# Review of a nanobody series against dTDP-4-dehydrorhamnose 3,5-epimerase

The starting design is a 121-residue nanobody that sits against strands and loops of dTDP-4-dehydrorhamnose 3,5-epimerase, using all three CDRs and part of its framework. All structures and binding effects here are computed, not measured. Numbering is sequential along each chain rather than by an antibody scheme.

Target: MTDKFRKIPTDLDGVTLIEPVVLSDGRGFFFESYNKREFEKIGIYTEYVQDNHSASEKGVIRGLHFQKKHPQEKLVRVVRGSIFDVVVDLRSNSPGFGRSAGVTLSAAGATIHIPAGFAHGFLALEENTHVLYKTSEFYYPEHDAGILWNDPQLKIHWPLEEYGIQKPIVSEKDRQLPRLSEIEPPFTFGGNQP

Starting design: EVQLVESGGGVVQPGGSLRLSCAASGFKFRLNIMYWYRQAAGIERELIASIDVFGDTNYVKSVKGRFTISRDNSENTMYLQMNSLRAEDTGLYYCATDPPRYLLGLDSLHWGQGTLVTVSS

Co-folded model of the target and the binder:
């Protein structure tokens, strides 16, 4: 059996890292970043309908975002630079509800697979950081929502000092997002099919 | 097992040069961003330079133009060439990496033991 991807669990139910097999030599590297057949072998049958691309300067935080209706499952990877990627479980009655997890992702590294029902955001750790991600649902701006990136209830340690970042750069919109305690839980655990 | 071993530290006069090395093992060196940090007495560790998988480098202002980070992927070794050394460059120098598949982000950096650089006037 020649596996092109390895699934690595995280502390949050359903959130996993997907490590590709990367071939490298003196010219550079090559890997399959997505392969439908291979992803099905590791239990991912999702049809991804939209790809998004962002570029961020070092110290930019984006998030924590979710879509209330038409919730999105995501595959997130870094093409250039690195990020500290954060997810928060927003599924009421989940054993992980309100808990966060963070992982550092970089170019030629793992993809994070995020089921529907989670908020998502990241901190760019390097200049000119490029993130590409696939979503299972189209963007619907009337359903776009989020929670505050530095909500103390979430207990997220953003590694600012560790990466030489004095102050994060956060959009006006993201600075005004509500705390988790100020919203109705948007999702219910067990209401989403794998 | 991730291992990072720094070497090349020592005592040097102001204006002098040193070359630090970081020998890496236990991970795919060429596929990871590598970092140099330093720690002066009584101060938090600070990131001073990085080099990514494409060879792109980044430096903090206090060392830019004086220090050069480089990597040799065939030898799994990272270097820091330090020129025009100053008294404030004195400290422990650490190499670090962040192999994400092994760690959740709160303590994801792996560190070497450090090599001491002393710039004495």
């Amino acid at each position: 059996m020649t596996d092109k991807f390895r699934k690595i669990p995280t502390d949050l139910d359903g959130v996993t890292l997907i490590e590709p097999v990367v071939l490298s030599d003196g010219r550079g590297f090559f890997f399959e970043s997505y392969n439908k057949r291979e992803f099905e072998k590791i239990g991912i049958y999702t049809e991804y309908v939209q790809d998004n691309h962002s570029a961020s300067e070092k110290g930019v935080i984006r998030g924590l975002h979710f879509q209330k209706k038409h919730p999105q499952e995501k595959l997130v990877r870094v093409v250039r630079g690195s990020i500290f990627d954060v997810v928060v479980d927003l599924r009421s009655n989940s054993p992980g509800f309100g808990r966060s997890a963070g992982v550092t992702l970089s170019a030629a590294g793992a993809t994070i697979h995020i089921p529907a029902g989670f908020a998502h955001g990241f901190l760019a750790l390097e200049e000119n950081t490029h993130v590409l991600y696939k979503t299972s649902e189209f963007y619907y701006p009337e359903h776009d929502a989020g929670i505050l990136w530095n909500d103390p209830q979430l207990k997220i340690h953003w590694p600012l000092e560790e990466y030489g970042i004095q102050k994060p750069i956060v959009s006006e919109k993201d600075r005004q997002l509500p705390r988790l305690s100020e919203i109705e839980p948007p999702f219910t655990f067990g209401g989403n099919q794998p | 097992e991730v291992q990072l071993v720094e070497s090349g530290g020592g005592v040097v006069q102001p204006g002098g040069s040193l070359r630090l090395s970081c020998a890496a093992s236990g991970f795919k060196f060429r596929l990871n961003i590598m970092y140099w940090y330093r720690q002066a007495a009584g101060i938090e560790r600070e990131l001073i330079a990085s080099i990514d998988v494409f060879g792109d480098t980044n430096y903090v202002k206090s060392v830019k133009g004086r220090f050069t980070i480089s990597r040799d992927n065939s030898e799994n070794t990272m270097y820091l060439q330090m020129n025009s050394l100053r008294a404030e460059d004195t400290g422990l120098y650490y190499c670090a990496t962040d192999p994400p598949r092994y760690l959740l982000g709160l303590d994801s950096l792996h560190w070497g033991q450090g090599t001491l650089v002393t710039v004495s006037s």

In CDR1, Arg30 and Leu31 lie against target Val22, Ser24, Asp25 and Phe29. In CDR2, Phe54 rests on target Phe29 and Arg80, Asp56 forms a salt bridge with that arginine, and Ser50 hydrogen-bonds to target Glu126. Binder Tyr35, Leu47, Asp98 and Leu109 gather around target Tyr163. Mutations always refer to the binder, and each design is built from and compared with the baseline, the best design so far.

1. L103I changes a CDR3 leucine that has no stable contact with the target. With this mutation, the binder is predicted to end up binding about as well as before. Isoleucine finds no partner either, which probably explains the indifference, and the baseline stands.

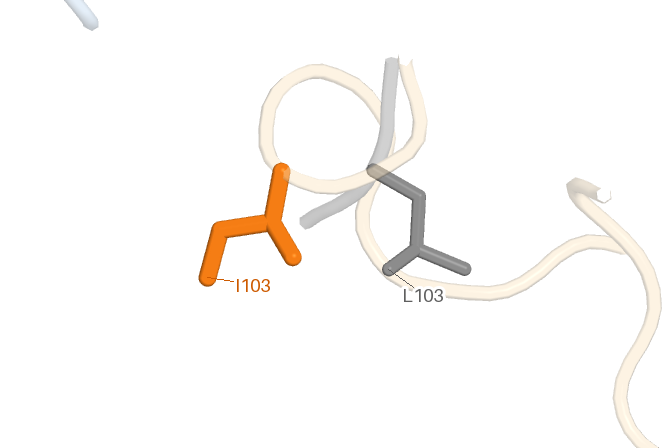
L103I, with no target residue near enough to draw; close-ups show the old side chain in gray, the new in orange and target residues in blue. Only one of the repeated predictions is pictured each time, with dashes for its possible hydrogen bonds; a bond that most other predictions lack is treated as absent in the text.

2. Y35M+S50K replaces the tyrosine against target Tyr163 and the serine bonded to target Glu126. Following these mutations, the complex shows severely impaired predicted binding. No reliable pose emerges. Lysine might seem a match for glutamate, but it may be too long for this position; its effect cannot be separated from the loss of the tyrosine.

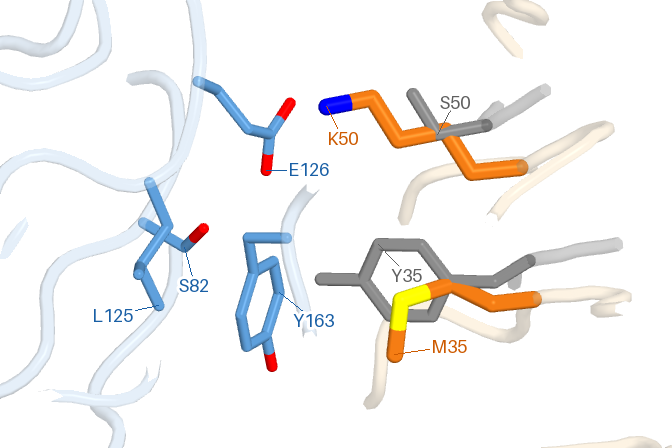
Y35M+S50K with target Ser82, Leu125, Glu126 and Tyr163.

3. P100Q replaces a CDR3 proline that makes no lasting target contact. Judged against the baseline, it confers greatly improved predicted binding and is carried forward. Gln100 only grazes target Glu19. Elsewhere, binder Leu31 reaches target Ser24, binder Val53 meets target Phe29, and binder Arg101 hydrogen-bonds to the backbone of target Ala108, while binder Asp98 and Leu109 lose packing. Removing proline's backbone constraint probably lets the loop settle differently.

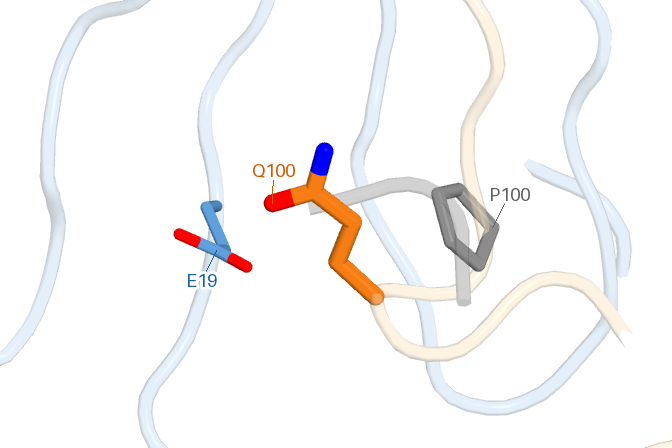
P100Q with target Glu19, the old binder overlaid on the new pose.

4. Y35F removes the hydroxyl from the CDR1 ring lying against target Tyr163. What it produces is much weaker predicted binding, with no dependable placement on the target. Phenylalanine keeps the ring, so the hydroxyl appears to matter, perhaps as a hydrogen-bonding group.

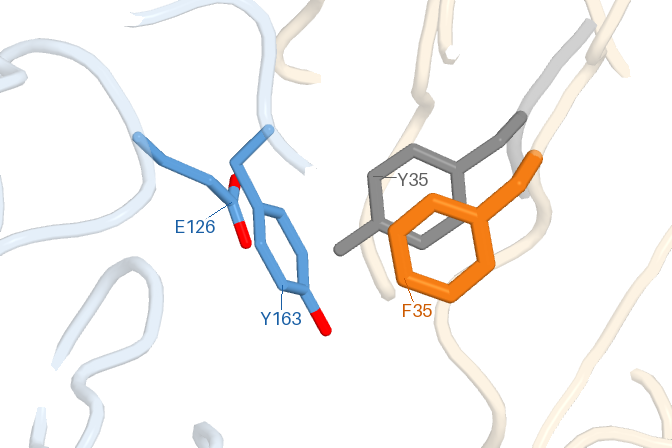
Y35F with target Glu126 and Tyr163.

5. P99A+L103K changes a proline with no stable contact and a leucine that, in the current baseline, lies against target Thr104 and shares a backbone hydrogen bond with it. As for this pair, the binder is expected to end up binding worse. Neither new residue holds a contact, and those that binder Leu31, Val53 and Arg101 gained with P100Q disappear. Either mutation could be disturbing the CDR3 arrangement.

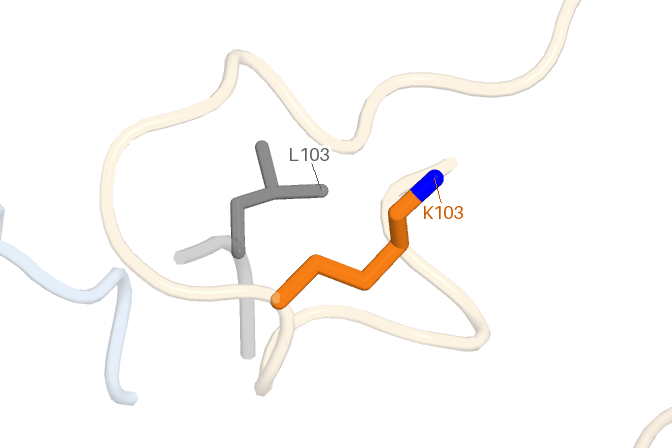
L103K, the old binder overlaid on the new pose, with no target residue near enough to draw.

6. S50M+F54I replaces the serine bonded to target Glu126 and the ring resting on target Phe29 and Arg80. Following the change, modelled binding is badly impaired, and the pose is uncertain. Methionine lacks the hydroxyl and isoleucine lacks the flat aromatic face, so either loss could be responsible.

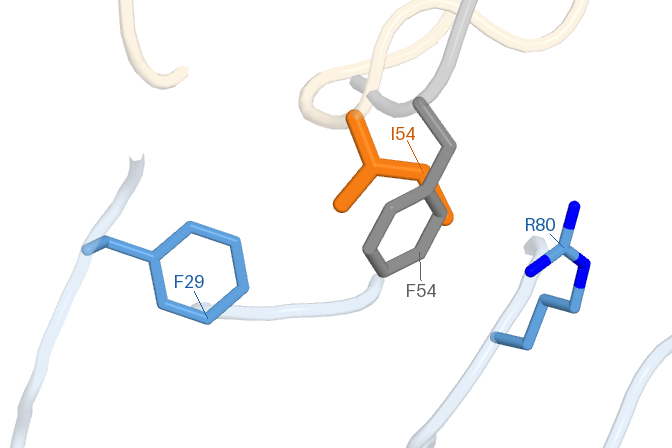
F54I with target Phe29 and Arg80.

7. R101T shortens the CDR3 residue that hydrogen-bonds to the backbone of target Ala108. Against the baseline, it confers sharply diminished predicted binding. The binder cannot be placed with confidence. Threonine probably lacks the reach to make arginine's bond.

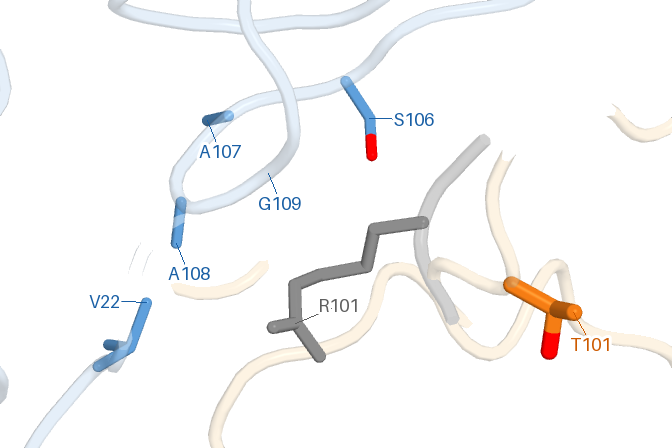
R101T overlaid on the earlier pose, with target Val22 and Ser106 through Gly109.

8. N58Y puts a large ring in place of the CDR2 asparagine touching target Glu127. What this produces is far weaker computed binding and no trustworthy pose. The ring may be too bulky beside that target loop, though there are no contacts to confirm it.

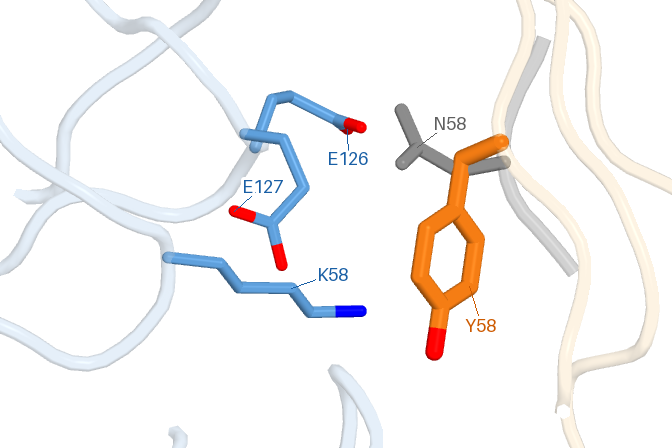
N58Y with target Lys58, Glu126 and Glu127.

9. K28D+V53I changes a lysine bonded to the backbone of target Val22 and a valine against target Phe29. With these two, the binder is predicted to end up binding better, and the design becomes the baseline. Asp28 hydrogen-bonds to target Ser24, while Ile53 keeps the phenylalanine contact with a larger side chain. The new bond, fuller hydrophobic packing or both may account for the gain.

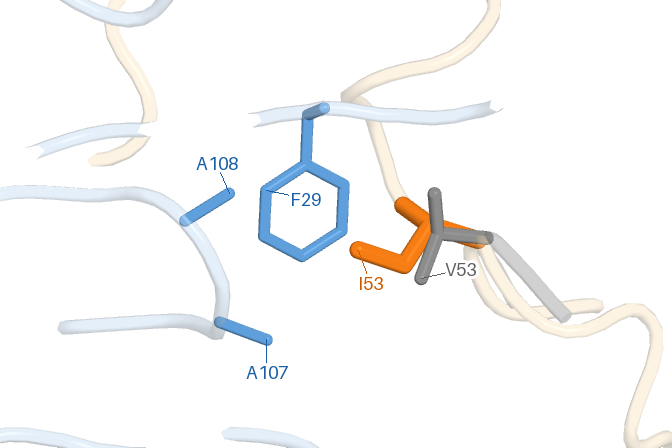
V53I with target Phe29, Ala107 and Ala108.

10. N58R+R101S replaces an asparagine that now only brushes target Glu126 and Glu127, and the arginine that both bonds to and lies against target Ala108. Following these mutations, the complex shows heavily impaired predicted binding, without a reliable pose. This fits designs 7 and 8, where shortening binder residue 101 and enlarging binder residue 58 are each costly, but their shares here are unknown.

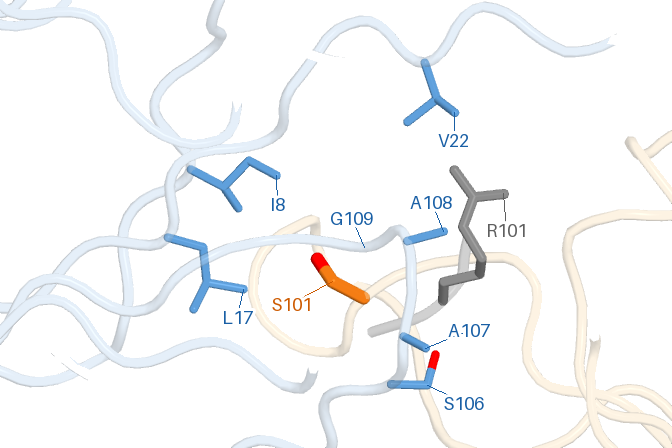
R101S overlaid on the earlier pose, with target Ile8, Leu17, Val22 and Ser106 through Gly109.

11. R30I+L103K changes the arginine that packs and hydrogen-bonds along target Ser24 and Asp25, and the leucine on target Thr104. Judged against the baseline, the pair confers greatly diminished modelled binding. Ile30 keeps only packing against target Ser24, whereas Lys103 retains the leucine's contacts. The lost arginine bonds are the likelier cause, although L103K also appears in design 5 and cannot be cleared.

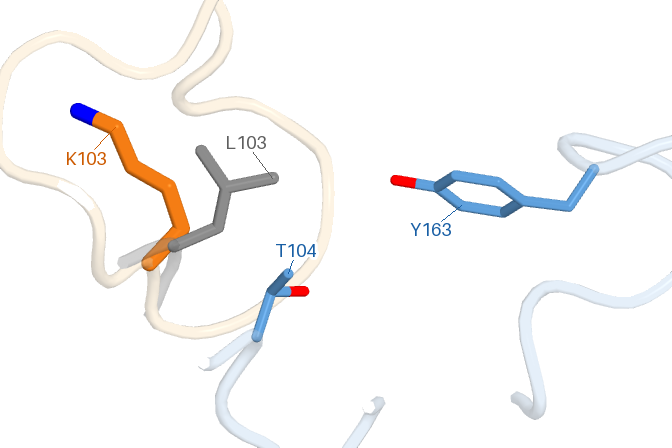
L103K with target Thr104 and Tyr163.

12. D56S+L109Y replaces the aspartate paired with target Arg80 and a leucine that skims target Tyr163. The predicted result is much weaker binding, and no convincing pose forms. Losing the salt bridge is a plausible cause, but the larger CDR3 side chain may contribute.

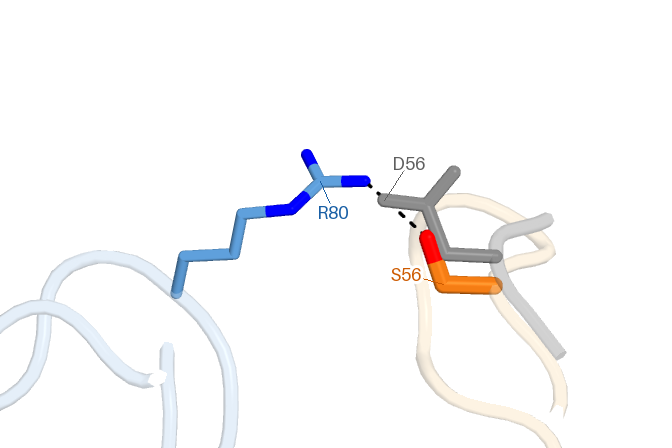
D56S with target Arg80.

13. L31V+I33Y alters the leucine against target Val22, Ser24 and Phe29 and the isoleucine against target Glu126. As for these mutations, the binder is expected to end up binding far worse. Tyr33 gains hydrogen bonds to the backbone of target Gly81 and Ala107, but Val31 no longer reaches target Ser24. Binder Tyr35 and Tyr37 also lose their hold on target Tyr163 and Glu162. The new ring may make its contacts at the cost of displacing that side of the interface.

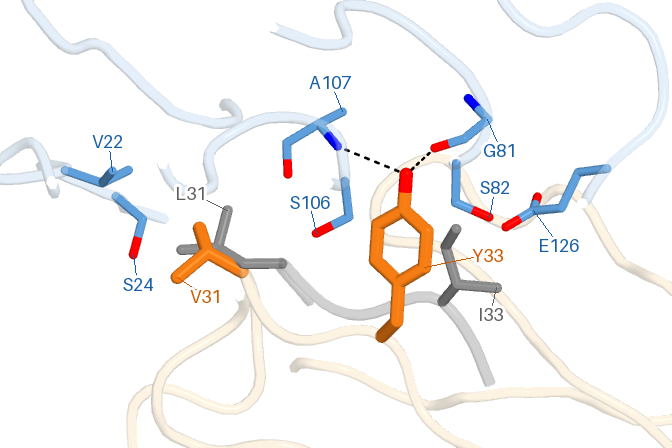
L31V+I33Y with target residues including Val22, Ser24, Gly81, Ala107 and Glu126.

14. D98N neutralizes a CDR3 aspartate that by now has no stable target contact. Following this mutation, the complex shows improved predicted binding, and the design becomes the baseline. Asn98 makes no lasting contact either, but the backbone of binder Arg101 gains a hydrogen bond to target Ser106. The effect seems indirect, perhaps through loop shape or a lower cost of taking the side chain out of water.

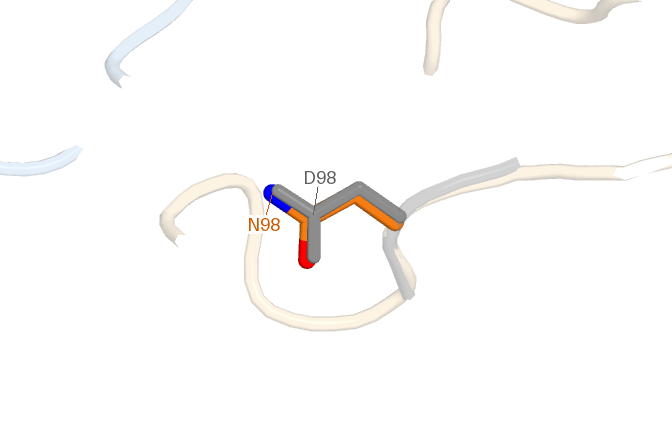
D98N, with no target residue near enough to draw.

15. D28K+D107P replaces the aspartate bonded to target Ser24 and a CDR3 aspartate with no persistent contact. Relative to the baseline, the pair confers much diminished predicted binding. Lys28 only grazes target Val22, and Pro107 meets target His157 and Pro159. Binder Arg101 gains a salt bridge to target Glu19, but binder Arg30 and Leu31 lose packing around target Ser24. A loosened CDR1 or a constrained CDR3 could outweigh the added contacts.

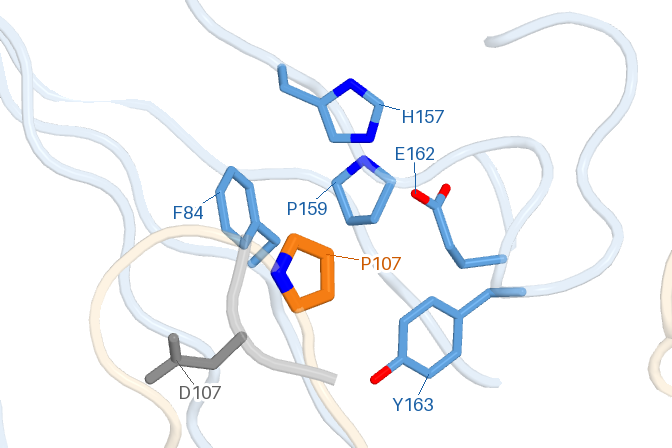
D107P with target Phe84, His157, Pro159, Glu162 and Tyr163, the old binder overlaid on the new pose.

16. D107P alone changes that same CDR3 aspartate, which has no target partner. What it produces is far weaker computed binding, so proline here is costly even without D28K. Pro107 touches target Pro159 and binder Ile53 and Asn58 gain contacts, while binder Arg101 stops packing against target Ala108. These contacts do not readily explain so large a drop; backbone strain or loss of the charge may.

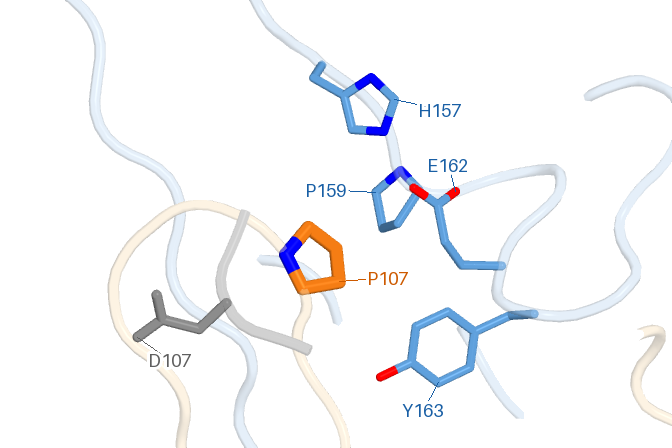
D107P with target His157, Pro159, Glu162 and Tyr163, the old binder overlaid on the new pose.

The best of the series is design 14, which carries K28D+V53I+D98N+P100Q. Its interface is modelled with confidence, and it is predicted to bind far better than the start.

Final design: EVQLVESGGGVVQPGGSLRLSCAASGFDFRLNIMYWYRQAAGIERELIASIDIFGDTNYVKSVKGRFTISRDNSENTMYLQMNSLRAEDTGLYYCATNPQRYLLGLDSLHWGQGTLVTVSS

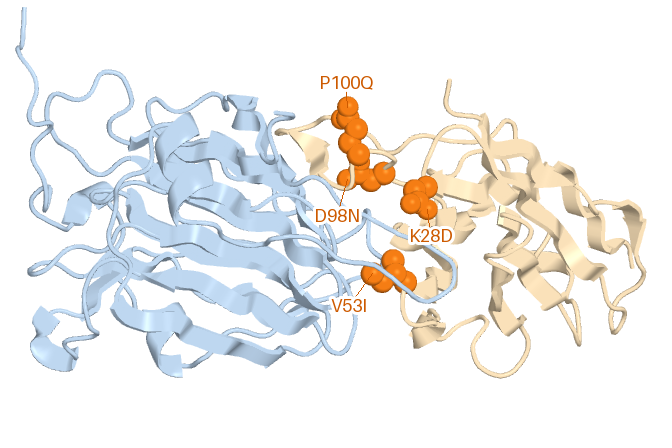
The whole final complex, target in pale blue and binder in pale orange, with side chains that differ from the start as orange spheres.

The predictions favor polar partners for the target's Ser24 and Asp25 loop, supplied by binder Asp28 and Arg30, and hydrophobic cover for target Phe29 from binder Leu31, Ile53 and Phe54. They favor an acid at binder position 56 opposite target Arg80, and hydroxyls at binder positions 35 and 50, both of which bond to target Glu126 in the final design. Binder Tyr35 and Leu47 also lie against target Tyr163. Of these assignments, only Tyr35 is tested by a single mutation.

In CDR3, the predictions favor Gln100 over proline, neutral Asn98 over aspartate, and the long Arg101 against target Ser106 and Ala108. The loop pairs its backbone with target strand residues Gly102 and Thr104, and sets binder Tyr102 and Leu104 against target Leu17. They argue against proline at binder position 100 or 107, a short side chain at 101, and bulk at 58 and possibly at 33 and 50. Added contacts alone are a poor guide here, especially when established ones are lost in exchange.